User: My target is a TfoX/Sxy family protein from Chryseobacterium, possibly a single domain of it, and I have a 63-residue minibinder.

Target: MYNETLVNRIRETLIGEKNVVEKKMFQGLSFMVDDKLCIGVRDNEILCRIDPEKAELELEKNYCRPMMHGGKMMKGYIFISEEGYRHNSDFHYYVNLCLEYNKVVQKTKKK

Starting binder: EEEEIEELIEEGLTLESVILFPSGDVALIWADKDGNLYMEILETDDLEEGLKIFNYYKKYIKQ

Here is the predicted structure of the unmutated complex.
Amino acid sequence: MYNETLVNRIRETLIGEKNVVEKKMFQGLSFMVDDKLCIGVRDNEILCRIDPEKAELELEKNYCRPMMHGGKMMKGYIFISEEGYRHNSDFHYYVNLCLEYNKVVQKTKKK
Amino acid sequence: EEEEIEELIEEGLTLESVILFPSGDVALIWADKDGNLYMEILETDDLEEGLKIFNYYKKYIKQ
């Protein structure tokens, strides 16, 4: 399940980006930018793929939590709760962090 | 593909998990020696292709 209003807001913000594809992942919706996971939505949270060192800093905030798998942290992936993106400036701050990292992350090798 | 897997294993990464998404894409979850996880997403054309890739990588998961 995912908040459609939040998805539409992200979709509109990404209009200027090339090669954006939406895919169902992580029990939500993910935006692939330039064939790389960039940003997603699960319920009312934003999933952000950002520079791992910046992610460590963001995790000091109450409204940020790490993406977990099997009790272990997925480096560079954080969830932002509604409090963290309620203001438009905060929302765009996180989208920009995702886009900045997306430009430098290498594409994974194919199937 | 086997050569790429062997290179990551030689670098000390362990394939922790493989996830098949409804989109047909596959996530490879690698662990380093400290237990940190890194995700690699393999984009596929459909669920049928994804399932083949999923089954291929599952055999490399280390217990």

Where does it sit?

Advisor: Its strands lie against the target's Met25, Phe26, Met74 and Tyr77, with lysines around the edges, including those of the C-terminal tail. All structures and changes in binding here are computed, not measured.

User: With E16D and I41T, does the binder become less sticky?

Advisor: Yes, it is predicted to be far less sticky, with no reliable pose. Binder Glu16 forms a salt bridge with target Lys72, and Ile41, on the third strand, rests against target Met25 and Leu37. Shortening the acid or making that packing polar could be responsible.

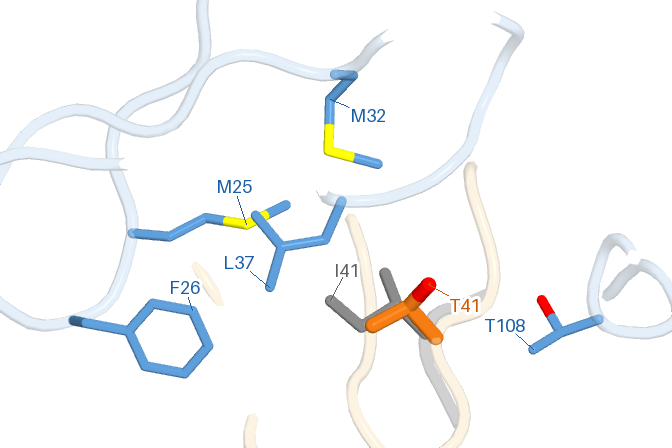
I41T overlaid on the earlier pose near target Met25 and Leu37, with the old side chain gray, the new orange and target residues blue. Only one of the repeated predictions is pictured each time, with dashes for its possible hydrogen bonds; the text goes by what most predictions agree on, which may be fewer bonds.

User: Suppose someone swaps in S23D and L37R. Is that an upgrade?

Advisor: No, a large predicted downgrade, without a dependable pose. Binder Ser23 has no steady contact, but its Leu37 nestles among target His69, Lys72, Met73 and Met74. Arginine probably suits that greasy, lysine-flanked patch poorly.

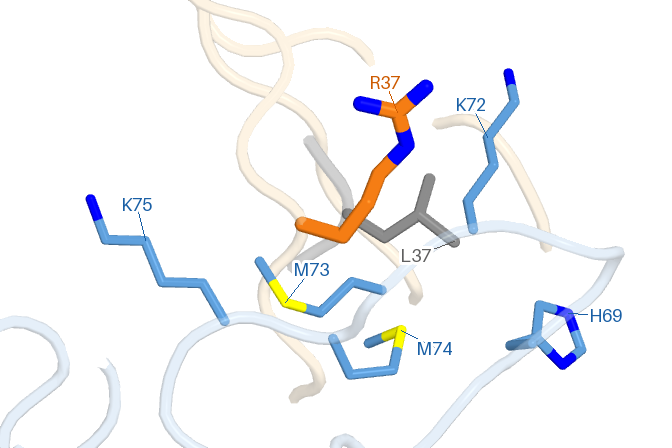
L37R with target His69, Lys72, Met73 and Met74.

User: Is a variant with E16D and M39E preferred over the best design so far?

Advisor: No, the starting design is predicted to bind far better, and the variant's placement is uncertain. Binder Met39 sits against target Phe26, Met74 and Tyr77, where burying a charge is likely costly. The repeated E16D remains a suspect too.

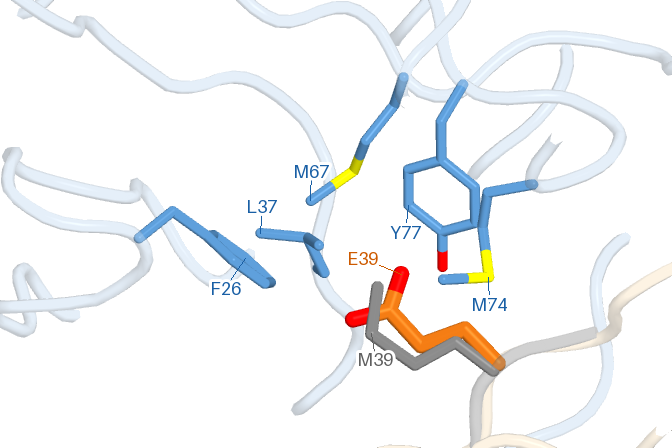
M39E overlaid on the earlier pose near target Phe26, Met74 and Tyr77.

User: I'm worried F21W and I41L might wreck binding. Should I be?

Advisor: No, predicted binding is about unchanged. On the first strand, tryptophan keeps phenylalanine's contacts with target Met25 and Phe26. Leu41 trades target Met25 and Leu37 for Met32. Both stay hydrophobic, which may explain the tolerance, but neither is kept.

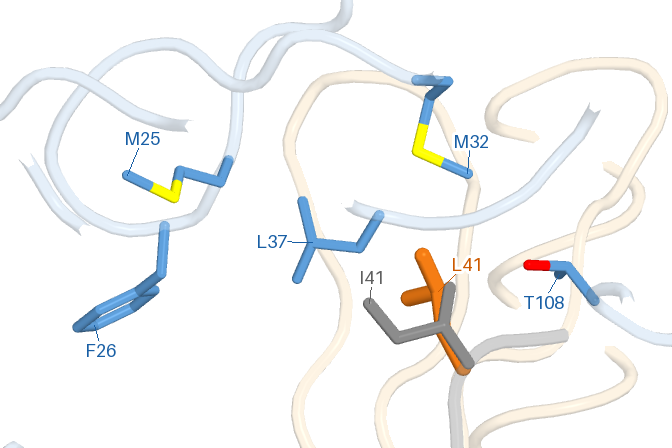
I41L with target Met25, Met32 and Leu37.

User: Is it a worse binder after I19V, I29M, L37F and D45H?

Advisor: Yes, far worse in the prediction, which finds no convincing pose. Binder Ile29 and Leu37 both meet target His69 and Met74, so reshaping them may spoil a shared fit. Ile19 only grazes the target, while D45H removes the acid paired with target Lys111.

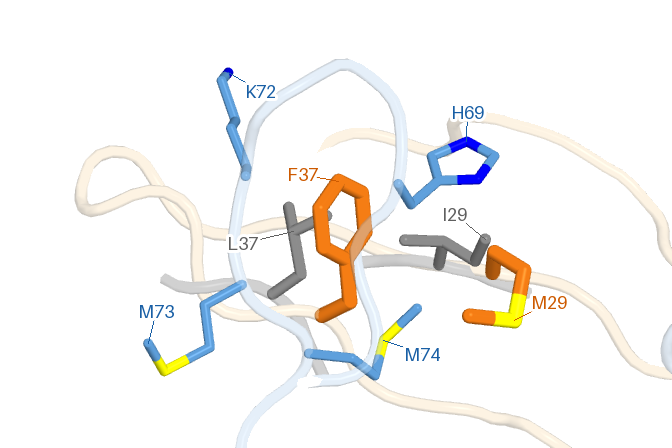
L37F and I29M overlaid on the earlier pose near target His69 and Met74.

User: A colleague thinks E4Y, S23Y, G35W and L42H make it bind more poorly. True?

Advisor: Yes, the prediction is much poorer and the pose unresolved. Binder Glu4 touches target Lys109, and the other positions make little or no contact. Bulky rings might crowd the interface or disturb the fold, but the contacts don't identify a cause.

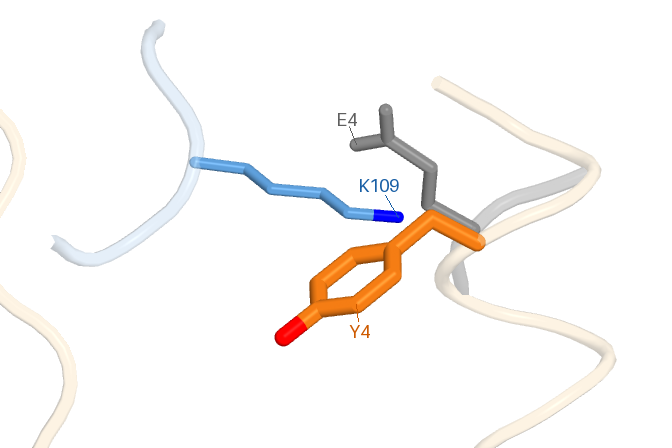
E4Y overlaid on the earlier pose beside target Lys109.

User: Do E1R, I29L, I41V and E49T make it less sticky?

Advisor: Yes, predicted binding falls steeply, with no trustworthy pose. Binder Glu1 and Glu49 lie near target Lys111, so losing both acids may weaken attraction to the tail. Both isoleucine substitutions also alter interface packing, so blame can't be assigned.

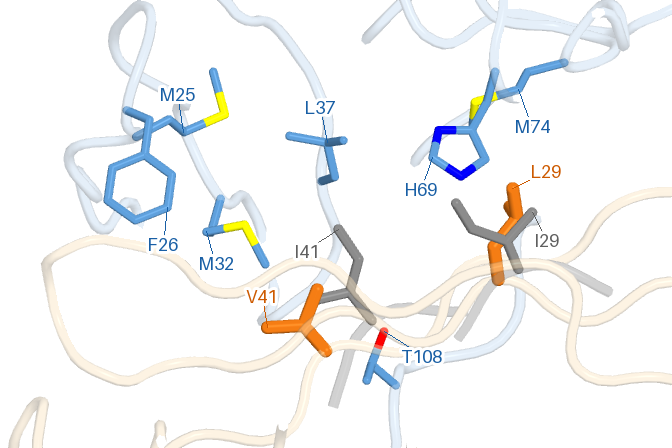
I41V and I29L with target Met25, Leu37, His69 and Met74.

User: What about I41V with E43I? An upgrade?

Advisor: Yes, a predicted upgrade, and the new best design so far. The binder's loop residue Glu43 pairs with target Lys23 but sits near the like charge of target Asp35. Ile43 instead packs against that aspartate and Met32, which Val41 also reaches, while binder Asp45 takes over Lys23. Replacing repulsion with packing plausibly helps, though neither substitution is isolated.

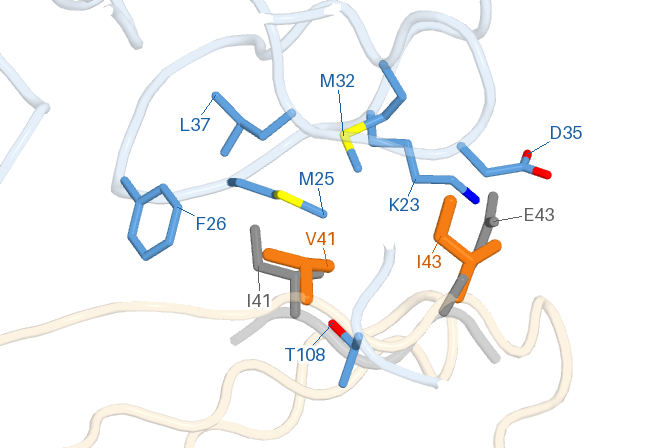
E43I and I41V with target Lys23, Met32 and Asp35.

User: Would adding F21N, G35Q, M39K and L42A be preferable?

Advisor: No, the best design so far is predicted to bind far better, and this variant has no clear pose. Binder Phe21 and Met39 both cover target Phe26, and polar replacements probably undo that hydrophobic contact. Ala42 also offers target Thr108 less surface than leucine.

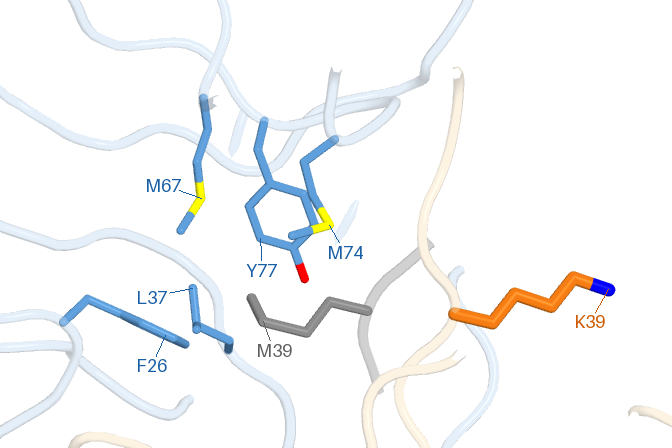
M39K overlaid on the earlier pose near target Phe26, Met67 and Tyr77.

User: Should I worry about M39L, L42I, I43Q and Y56F?

Advisor: Yes, binding is predicted to worsen. Binder Leu39 keeps target Phe26, Met74 and Tyr77 but misses Met67, and Ile42 loses target Thr108. Gln43 hydrogen-bonds to target Asp35, apparently not compensating for the lost packing. Position 56 makes no steady contact either way.

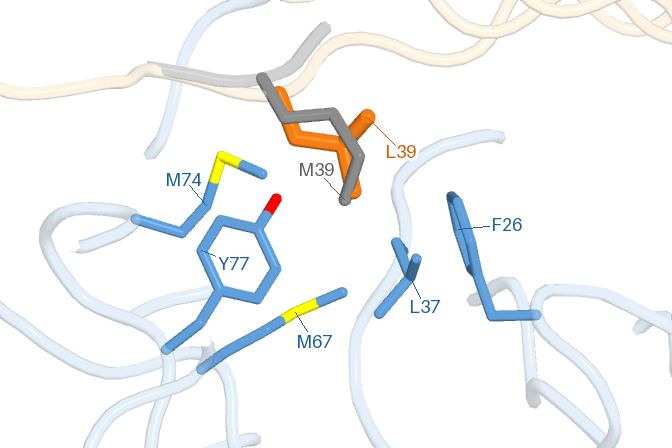
M39L with target Phe26, Met67, Met74 and Tyr77.

User: Is it worse than the best design so far after A27N and I43E?

Advisor: Yes, much worse in the model, with no settled pose. Restoring the binder's Glu43 likely revives repulsion from target Asp35. Ala27 has no steady target contact, but asparagine could disturb the binder's second strand.

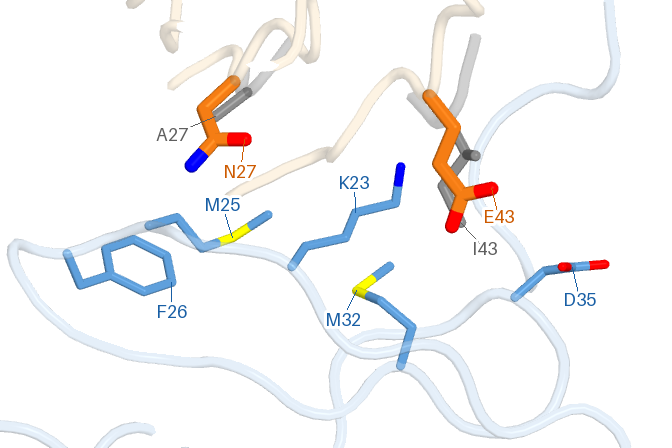
I43E and A27N with target Lys23, Met32 and Asp35.

User: My colleague expects poorer binding with I9A, Y38W, E40D and L42M. Is that so?

Advisor: No, predicted binding is stronger, making this the best design so far. On the third strand, Trp38 keeps tyrosine's contact with target Lys75 and adds Pro52, while Asp40 gains a salt bridge with target Arg49. Met42 retains target Thr108, and position 9 stays out of contact. The broader ring and new charge pair may both contribute.

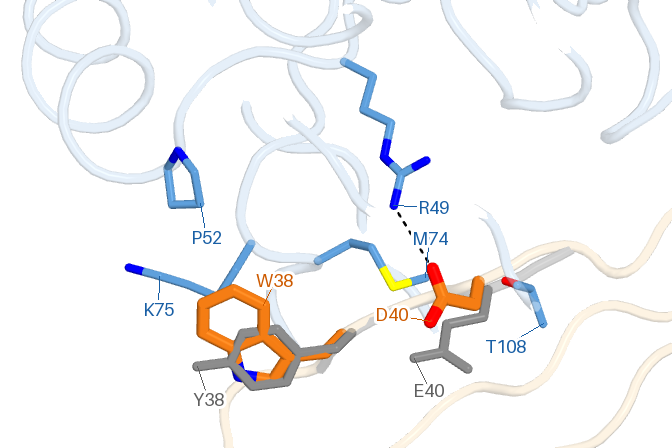
Y38W and E40D with target Arg49, Pro52 and Lys75.

User: Does it become less sticky with F21L and D45N?

Advisor: No, it is modelled as about equally sticky, so neither is kept. Binder Leu21 holds target Met25 but loses Phe26, and Asn45 turns the salt bridge with target Lys23 into a hydrogen bond. Neither the ring nor the charge seems essential.

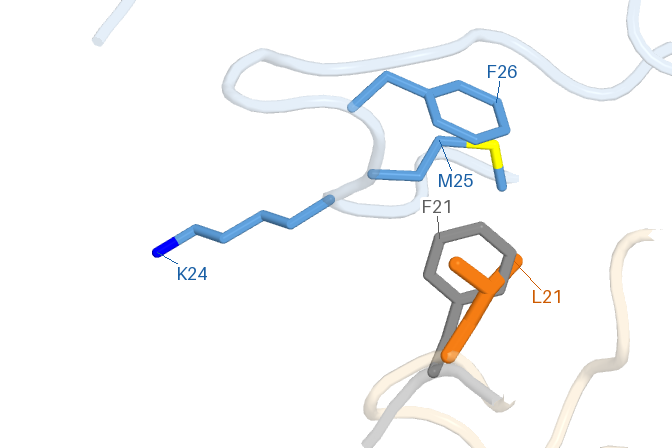
F21L with target Met25 and Phe26.

User: Suppose D25K, I29R, I43L and E49D go in. An upgrade?

Advisor: No, a large predicted downgrade, with no credible pose. D25K turns the binder's partner for target Lys23 into a like charge, and I29R brings charge to target His69 and Met74. These look more disruptive than the conservative changes beside target Met32 and Lys110, though that is an inference.

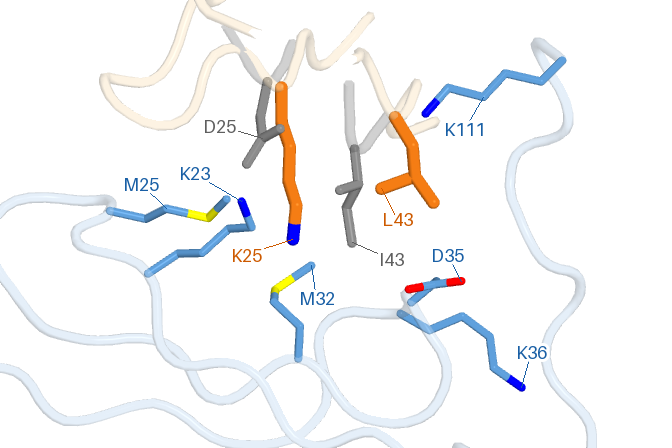
D25K and I43L overlaid on the earlier pose near target Lys23, Met32 and Asp35.

User: Is a variant with S23D, W38E, M42N and I43Y preferred for engaging the target?

Advisor: No, the best design so far is predicted to bind far better. Binder Asp23 and Glu38 gain salt bridges with target Lys23 and Lys75, and Asn42 still touches Thr108. However, position 38 loses target Pro52 and Tyr43 loses Met32. Exposed charge pairs seem a poor exchange for that packing.

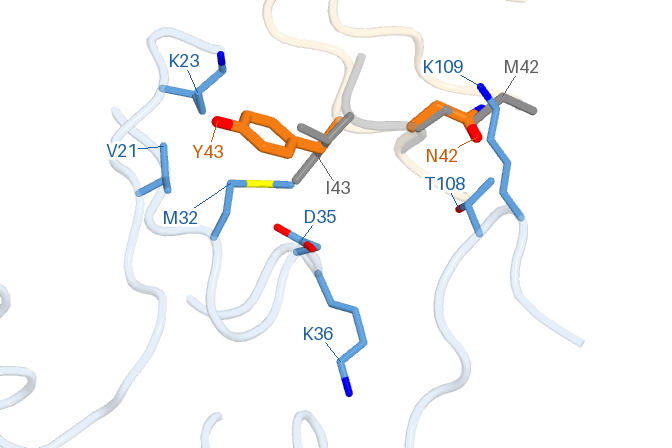
I43Y and M42N with target Lys23, Met32, Asp35 and Thr108.

User: Might L37R and W38F wreck binding?

Advisor: Yes, it is predicted to worsen sharply. Binder Arg37 sits near the like charge of target Lys72, losing His69 and the backbone hydrogen bond to Met73. Phe38 loses target Pro52 and only brushes Lys75. Repulsion and lost packing probably both matter.

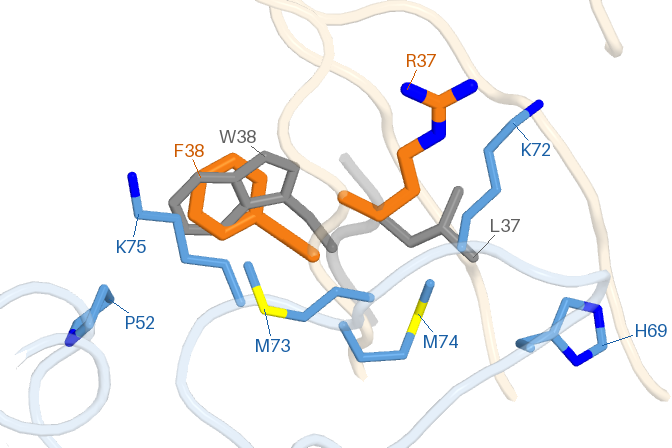
L37R and W38F with target Pro52, His69, Lys72 and Lys75.

User: Is it a worse binder after I19V and M39E?

Advisor: Yes, far worse in the prediction, with no reliable placement. Binder Ile19 is marginal at the interface, whereas Met39 fills the space among target Phe26, Met67, Met74 and Tyr77. As in round 3, charge there is the likelier cause.

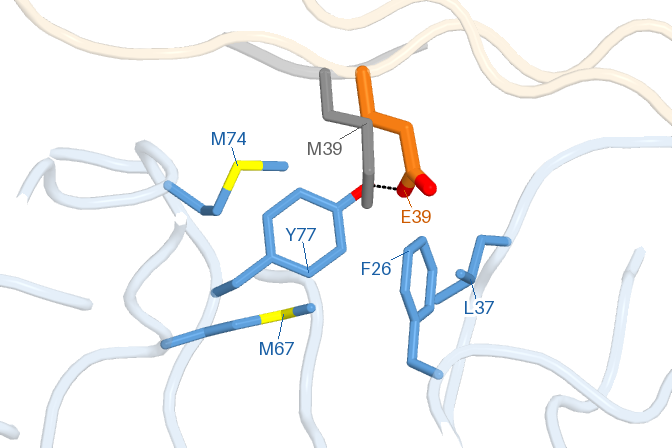
M39E with target Phe26, Met67, Met74 and Tyr77.

User: My colleague thinks E1M, E4V, N36D and Y56F bind more poorly than the best design so far. Is that true?

Advisor: No, predicted binding is stronger, and these are kept. Binder positions 1 and 4 go from no steady contact to engaging the target's tail: Met1 packs and forms a backbone hydrogen bond with Lys111, and Val4 meets Thr108. Asp36 keeps asparagine's contact with target Lys75, perhaps adding attraction, while Phe56 stays clear. No single substitution can be credited.

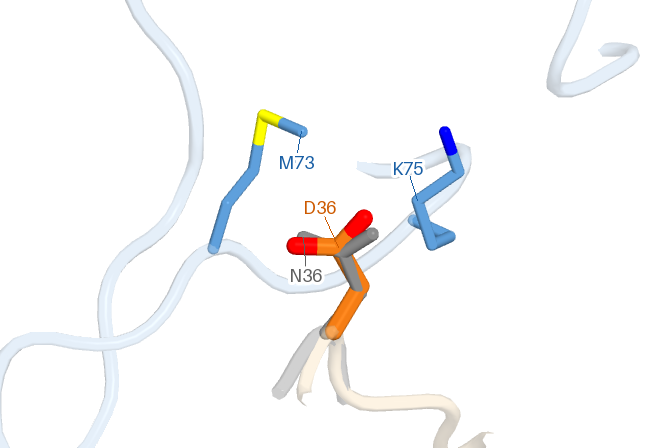
N36D with target Met73 and Lys75.

User: Which design comes out best overall?

Advisor: The one combining rounds 8, 12 and 18, predicted to bind far better than the start, with a confidently modelled interface.

Final binder: MEEVIEELAEEGLTLESVILFPSGDVALIWADKDGDLWMDVMITDDLEEGLKIFNFYKKYIKQ

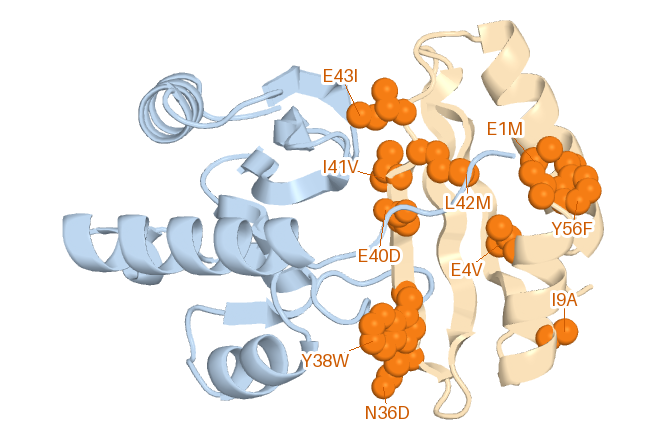
The final complex, with the target pale blue, the binder pale orange and side chains that differ from the start as orange spheres.

User: What does this target want from a binder?

Advisor: The predictions favor a largely hydrophobic third strand, though grouped substitutions leave individual roles uncertain. Binder Leu37, alongside Ile29, covers target His69 and Met74 and makes backbone hydrogen bonds to Met73 and Lys75. Trp38 spans target Pro52 and Lys75, Met39 fills the patch around target Phe26 and Tyr77, and Val41 and Ile43 cover target Met32. Binder position 21 accepts several large hydrophobic side chains against target Met25.

Around this core, the favored design pairs binder Glu16 with target Lys72, Asp25 and Asp45 with Lys23, and Asp40 with Arg49. Its nonpolar Met1, Val4 and Met42 engage the target's tail.

The predictions argue against charge at binder positions 29, 37 and 39, an acid at 43 beside target Asp35, positive charge facing the target's lysines, and giving up packing for extra salt bridges.